# Reshaping a nanobody against a Bdellovibrio DUF7674 protein

The target was a DUF7674 family protein from Bdellovibrio bacteriovorus, possibly a single domain of it.

Target sequence: MSSGIDTLNLQVVIKRLLKTYPAFYGPIVKDAHDWIMEDGEILLVLLFGAMGSVIREKTIALELDGFEDVFQLMEEFAISGDDSLSAAVLTGFMESVFNYGKGYDPKFLACLLGPKSREFLVGWERMHGNSSSWLEVDEKG

Starting nanobody (VHH): EVQLVESGGGVVQPGGSLRLSCVASRIDYILGVVAWYRQTPGNQRDWLATILDDGTTGYADSVKGRFTVSRDNAKNTVYLQMNSLRPEDTALYYCRDVLRNYWGQGTLVTVSS

The predicted pose of the binder on its target:
């Protein structure tokens, strides 16, 4: 999947993630074998999906400290990253975090989304025939 | 064609200390995000500690407070200081340059009860 990012650029991305949200040590480092294959292939969408799963677990537990910084960083990556990084954020992280149902409802986190991420999720909901009204932006008060 | 090389393993009594080192085989190779793992026979490698190139560290709960990872960038070396060792710390210890997926061969630590 992600063949467009070199190791040096990936190191910068990884360092920013770990400094922003230490719970990401699990998916990034502890479980590195899940996204760095034996032959060295990098499956960046899988990594970002796993980070989304961490956010899901924290959301269920109502442990929301640091979420604003995480979502701000993800928005930056979606806007300024190459196609591989942007896809990993949107189709990996955002799809994982906002895959609601079966007792999981992350929709209140919509207020943390930046414009690029919000636009993607609106399109994703529309593609699946769902209402995107929960993604409508209210003025932040 | 980079190999990582661990050293500093050995036999120590419970409560003792050891310092492990991790270097690259080539002098022009700069270690990136380095993590330490350990492995006992028949089990998966367990993550212990990680250090970024700027010195930021992270630890698994099982070793927090007893183990300290550090780096000397001038020597391109990463260290694992292991204090208050217990028999259950007996394992083969590996370092890894995580993003480049380079491993060492491991260094054996034996804590005899």
């Amino acid at each position: 999947m992600s063949s467009g990012i070199d190791t040096l650029n990936l190191q910068v991305v990884i360092k920013r993630l770990l400094k922003t949200y230490p719970a990401f040590y699990g998916p990034i480092v502890k479980d590195a074998h899940d996204w760095i294959m034996e032959d060295g292939e990098i499956l960046l969408v899988l990594l970002f999906g796993a980070m989304g799963s961490v956010i899901r677990e924290k959301t269920i537990a109502l442990e929301l400290d640091g979420f604003e910084d995480v979502f701000q960083l993800m928005e930056e990556f979606a806007i300024s990253g190459d196609d591989s990084l942007s896809a990993a954020v949107l189709t990996g992280f955002m799809e994982s975090v906002f895959n609601y149902g079966k007792g999981y409802d992350p929709k209140f986190l919509a207020c943390l989304l930046g414009p690029k991420s919000r636009e993607f999720l609106v399109g994703w909901e529309r593609m699946h025939g769902n209402s995107s009204s929960w993604l409508e932006v209210d003025e932040k008060g | 064609e980079v190999q990582l090389v661990e050293s500093g393993g050995g036999v120590v009594q419970p409560g003792g200390s050891l310092r492990l080192s991790c270097v690259a085989s080539r002098i022009d190779y700069i270690l990136g995000v380095v993590a330490w793992y350990r492995q006992t026979p028949g089990n998966q490698r367990d993550w212990l500690a990680t250090i970024l190139d700027d010195g930021t560290t992270g630890y698994a709960d099982s070793v927090k407070g007893r183990f300290t990872v550090s780096r000397d960038n001038a020597k391109n070396t990463v260290y694992l200081q292991m204090n208050s060792l217990r028999p259950e710390d007996t394992a083969l210890y590996y370092c890894r340059d995580v993003l480049r997926n380079y491993w060492g061969q491991g260094t054996l630590v034996t804590v005899s009860s």

The site comprised helical target residues between Thr7 and Trp35 and the loop from Ile36 to Gly40, mixing hydrophobic side chains with the positive Lys15 and Lys19. The nanobody met it with CDR2, CDR3 and framework residues. Numbering is sequential along each chain, not an antibody scheme.

However believable they look, all structures and binding effects here were computed, not measured. Each step was built on and compared with the reference, the best design up to then.

## Step 1: R100S

The predicted call for R100S was that binding went up. Arg100 in CDR3 had rested against the target's Thr7, whereas serine made no lasting contact. The contacts did not explain the gain, though shedding a long, flexible side chain may have helped. This became the reference.

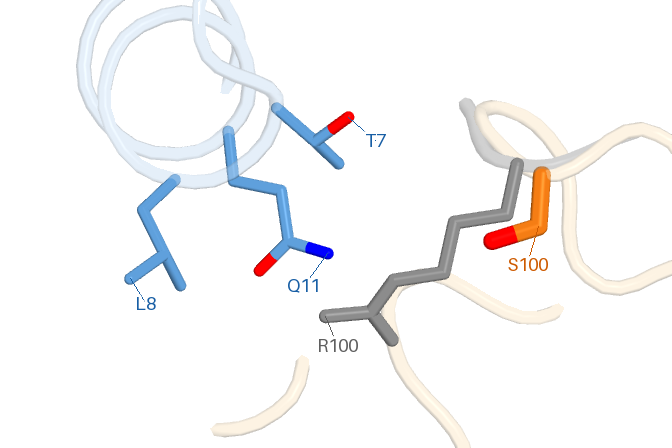
R100S near target Thr7, Leu8 and Gln11, with the old side chain gray, the new one orange and target residues blue. The close-ups each come from a single predicted structure, whose polar contacts are dashed; the description keeps to bonds found in a majority of the models.

## Step 2: V98F

V98F sharply weakened predicted binding. Val98 in CDR3 had only grazed the target's Val29, Ala32 and Ile36, and with phenylalanine the complex could not be modelled reliably. The larger ring may not have fitted the loop as it then stood. Valine stayed.

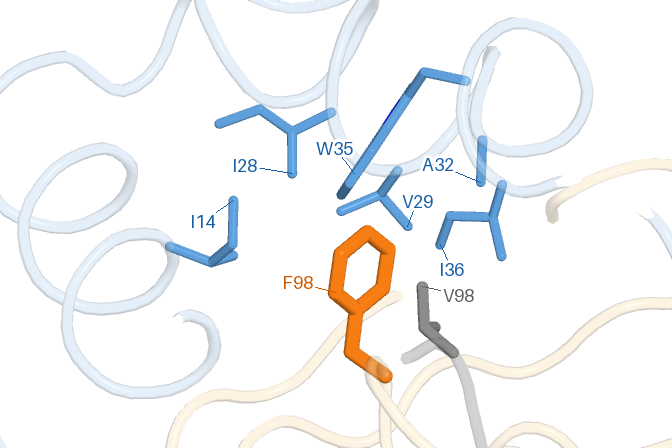
V98F with target Ile14, Ile28, Val29, Ala32, Trp35 and Ile36.

## Step 3: R96I

The computed verdict on R96I was strongly detrimental. Arg96, at the base of CDR3, had brushed the target's Ala32 and His33; the variant had no dependable binding geometry. Such faint contacts hardly explained the loss, but a branched, hydrophobic residue may have disturbed the loop's footing. The change was dropped.

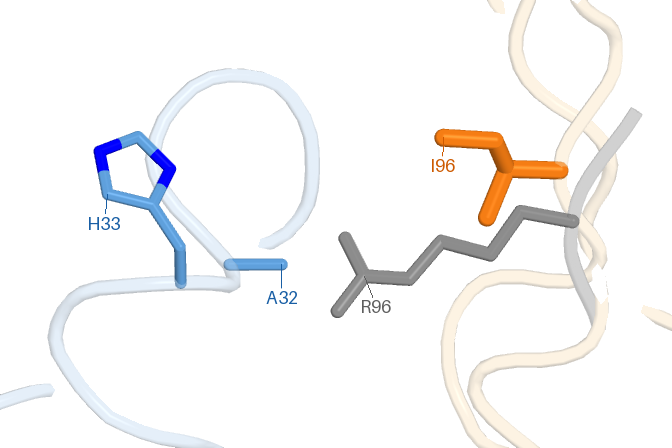
R96I beside target Ala32 and His33.

## Step 4: G58F

The bottom line on G58F was much poorer predicted binding. Gly58 in CDR2 had sat just against the target's Tyr25, and the variant found no convincing placement. Glycine has no side chain, so there was probably too little room for a ring. Glycine stayed.

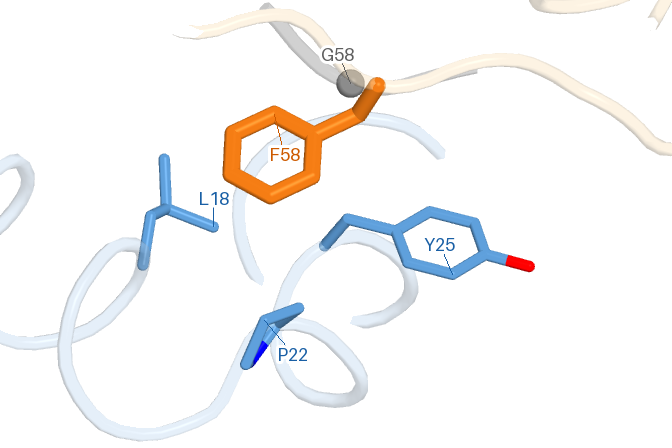
G58F near target Leu18, Pro22 and Tyr25.

## Step 5: L52K

The short version for L52K was that binding was expected to be far worse. Leu52 in CDR2 had leaned on the target's Lys15; with lysine, the binding mode became uncertain. Leucine can cover the greasy stem of a lysine, whereas a second positive charge would likely repel it. Leucine was kept.

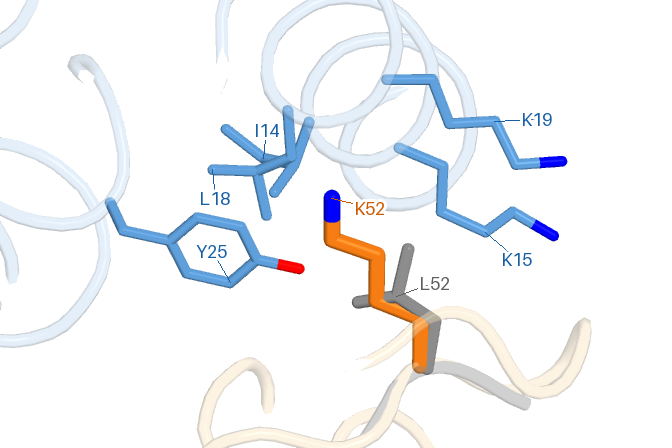
L52K laid onto the earlier design's pose, with target Ile14, Lys15, Leu18, Lys19 and Tyr25.

## Step 6: T56A

In predicted binding, T56A was neither a gain nor a loss. Thr56 in CDR2 had skimmed the target's Lys19 and Tyr25, and alanine still grazed Lys19. The threonine hydroxyl apparently contributed little at this edge. The reference stood.

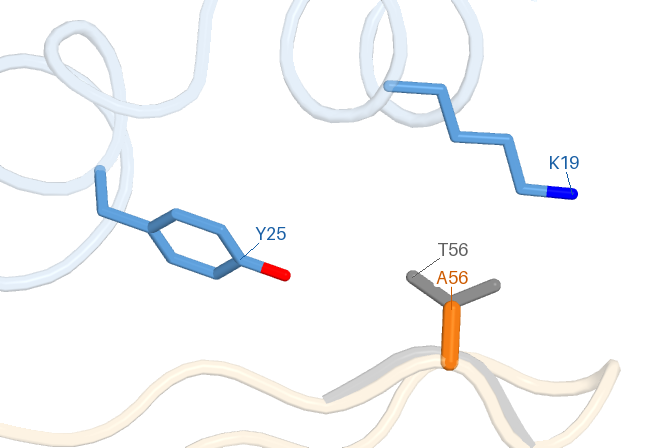
T56A beside target Lys19 and Tyr25.

## Step 7: D53T

For D53T, the computed call was that binding fell steeply. Asp53 in CDR2 had formed a salt bridge with the target's Lys15, and the variant could not be placed with confidence. Neutral threonine cannot supply that charge pairing, which probably anchored the loop. Aspartate stayed.

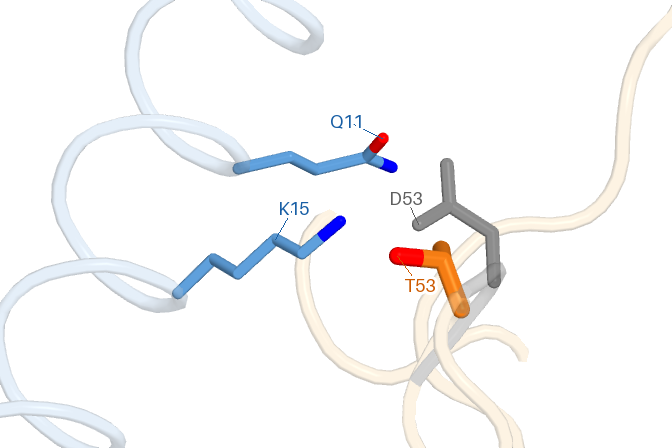
D53T with target Gln11 and Lys15.

## Step 8: V98F/L99P

V98F/L99P improved modelled binding. Where Val98 had made only glancing contact, Phe98 nestled against the target's Val29, Ala32, Trp35 and Ile36, and its backbone hydrogen-bonded to Gln11. Pro99 kept leucine's contacts with target Leu10, Gln11 and Ile14, exchanging Trp35 for Thr7.

Elsewhere, the binder's Val33 reached target Gln11 and Lys15, and its Asn101 bonded to the backbone of target Glu38, while its Thr50 lost target Val29.

V98F alone had fared badly, so the ring's value depended on its neighbor. Compact, rigid proline may have made room or reshaped CDR3, although L99P was never tried alone. The pair entered the reference.

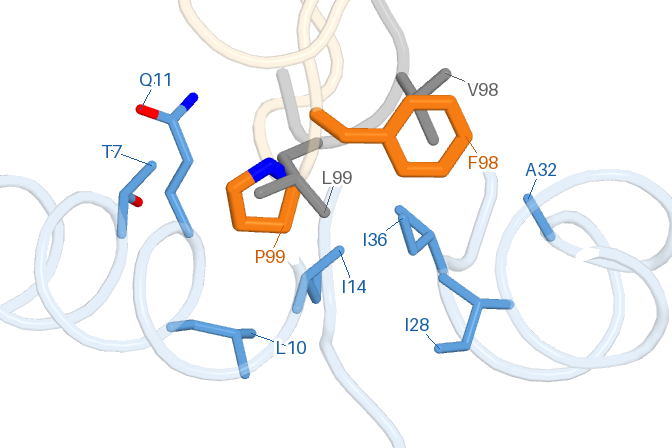
V98F/L99P with target Thr7, Leu10, Gln11, Ile14, Ile28, Ala32 and Ile36.

## Step 9: D53Q/N101L

The predicted verdict on D53Q/N101L was heavily detrimental. Binder Asp53 had paired with target Lys15, and Asn101 in CDR3 had bonded to the backbone of target Glu38. No trustworthy complex emerged. Glutamine lacks the charge and leucine the polar side chain, so either could have been responsible. Neither was kept.

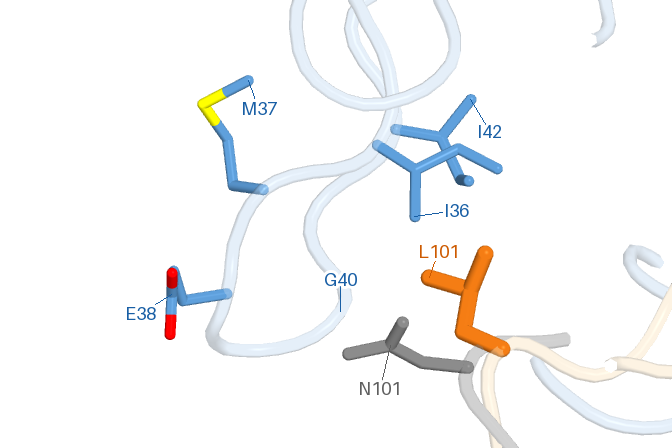
N101L laid onto the earlier design's pose, with target Ile36, Met37, Glu38, Gly40 and Ile42.

## Step 10: T56F

T56F came down to poorer predicted binding. Phenylalanine replaced threonine's faint contacts with firmer packing against the target's Lys19, but the binder's Phe98 lost target Trp35. Bulk at the edge may have shifted the nanobody at the expense of a more central contact. Threonine stayed.

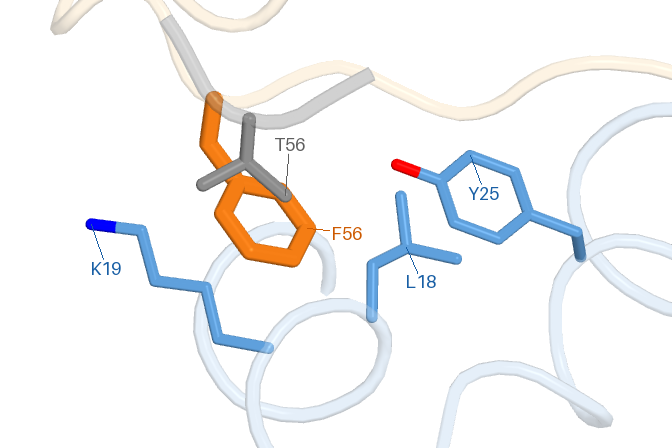
T56F near target Leu18, Lys19 and Tyr25.

## Step 11: T56S

In short, T56S was expected to leave binding about unchanged. Serine gave up the light touches on target Lys19 and Tyr25, and the binder's Leu52 slipped off target Lys15. Like alanine, it suggested that a small residue sufficed here. The reference was retained.

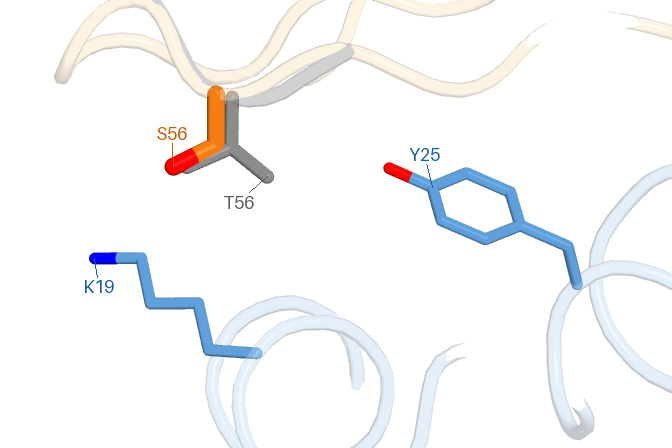
T56S beside target Lys19 and Tyr25.

## Step 12: P99S

For predicted binding, P99S was a long way backward from the reference. Pro99 had covered the target's Thr7, Leu10, Gln11 and Ile14; with serine, the arrangement was unresolved. Polar serine probably offered neither the nonpolar surface shared by leucine and proline nor proline's backbone restraint. Proline stayed.

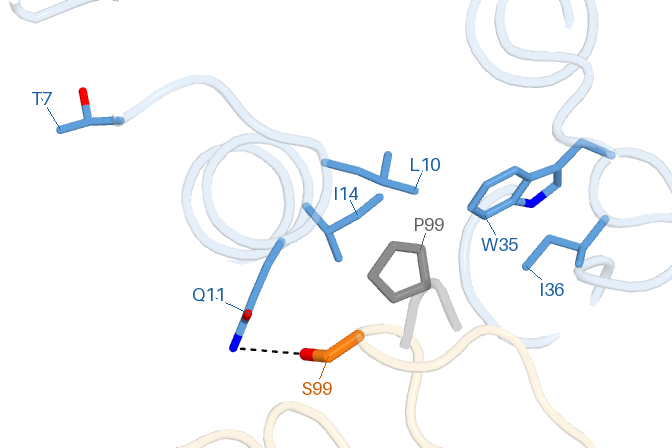
P99S with target Thr7, Leu10, Gln11, Ile14, Trp35 and Ile36.

## Step 13: G32S/R96N

The call for G32S/R96N was that computed binding rose. Gly32 in CDR1 had merely brushed the target's Gln11, while Ser32 hydrogen-bonded to Lys15. Binder Arg96 had grazed target Ala32 and Ile36, and asparagine made no persistent contact. The binder's Gln44 gained packing with target His33 and its Phe98 with Ile14, while its Pro99 lost Gln11.

A hydroxyl is a natural partner for lysine, but neither change was tested alone, so the credit could not be divided. Arginine was evidently dispensable in this setting. Both changes joined the reference.

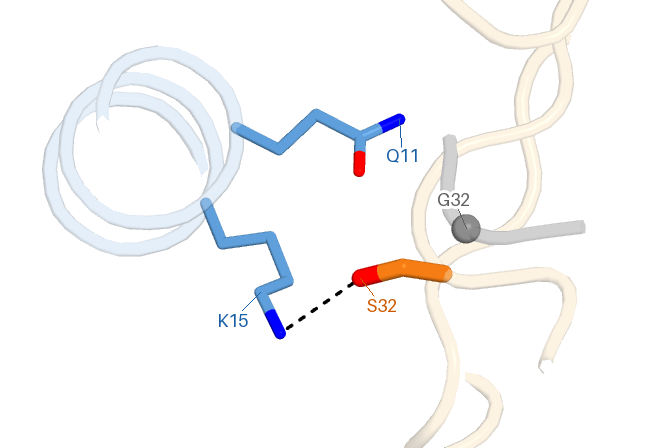
G32S near target Gln11 and Lys15.

## Step 14: D53G/D97E

D53G/D97E greatly weakened predicted binding. Binder Asp53 had held target Lys15, and Asp97 in CDR3 had hydrogen-bonded to target Gln11. The variant settled into no reliable position. Glycine removed the charge, and the longer glutamate may have overshot its partner, but their effects were not separated. Both aspartates stayed.

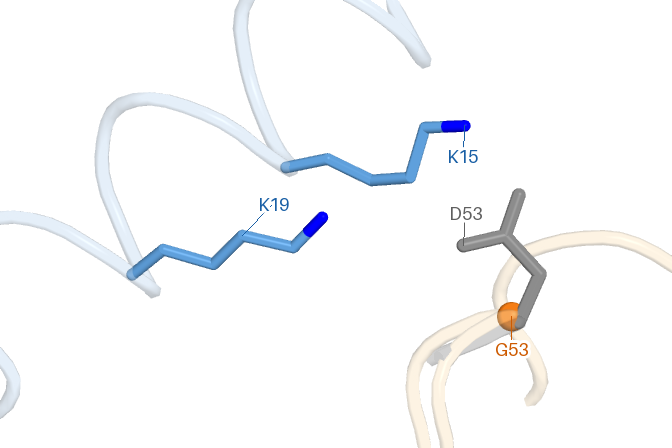
D53G laid onto the earlier design's pose, with target Lys15 and Lys19.

## Step 15: T50I/D97L

The modelled verdict on T50I/D97L was severely detrimental. Ile50 in CDR2 kept threonine's contact with the target's Tyr25 and added Val29, but Leu97 lost aspartate's bond to Gln11 and found no steady partner. The binder's Ser32 switched from target Lys15 to Gln11, its Phe98 lost Ile36, and its Asn101 traded packing on Gly40 for Glu38. The disturbed polar network may have outweighed the extra packing, though either change could have caused the loss. Neither was kept.

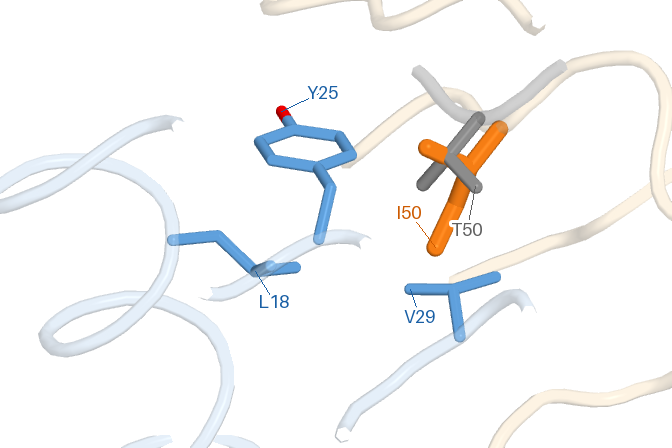
T50I with target Leu18, Tyr25 and Val29.

## The final design

The best design, from step 13, carried G32S/R96N/V98F/L99P/R100S. It was predicted to bind far better than the start, with a confidently modelled interface.

Final sequence: EVQLVESGGGVVQPGGSLRLSCVASRIDYILSVVAWYRQTPGNQRDWLATILDDGTTGYADSVKGRFTVSRDNAKNTVYLQMNSLRPEDTALYYCNDFPSNYWGQGTLVTVSS

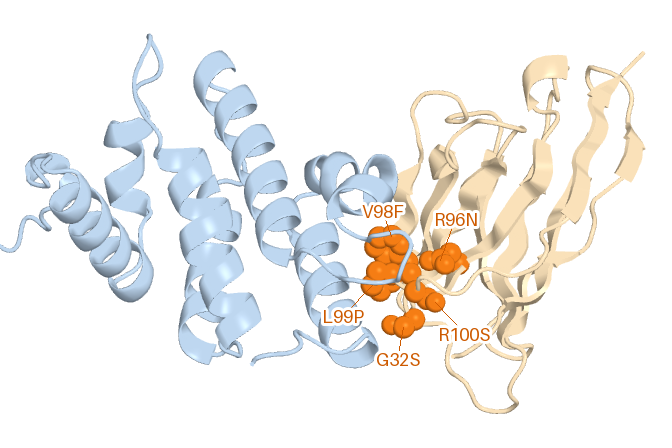
The final complex, with the target pale blue, the binder pale orange and side chains that differ from the start as orange spheres.

## What this target wants

The predictions favored a hydrophobic CDR3 core. Binder Phe98 lay against target Ile14, Ile28, Val29, Ala32, Trp35 and Ile36, and Pro99 covered Leu10 and Ile14. The ring paid off only alongside the proline.

Around that core, they favored matched polar partners: binder Asp53 and Ser32 for target Lys15, Asp54 for Lys19, Asp97 for Gln11, and Asn101 for the Glu38 backbone. Every variant lacking Asp53 fared far worse.

In support, the binder's Trp47 and Thr50 covered target Tyr25, its Leu52 met Leu18 and Lys19, and its Tyr37 and Gln44 hydrogen-bonded to the Val29 backbone and His33, respectively.

Small residues suited binder positions 56, 58 and 100. The predictions argued against a ring at 56 or 58, a positive charge at 52, isoleucine at 96 and serine at 99.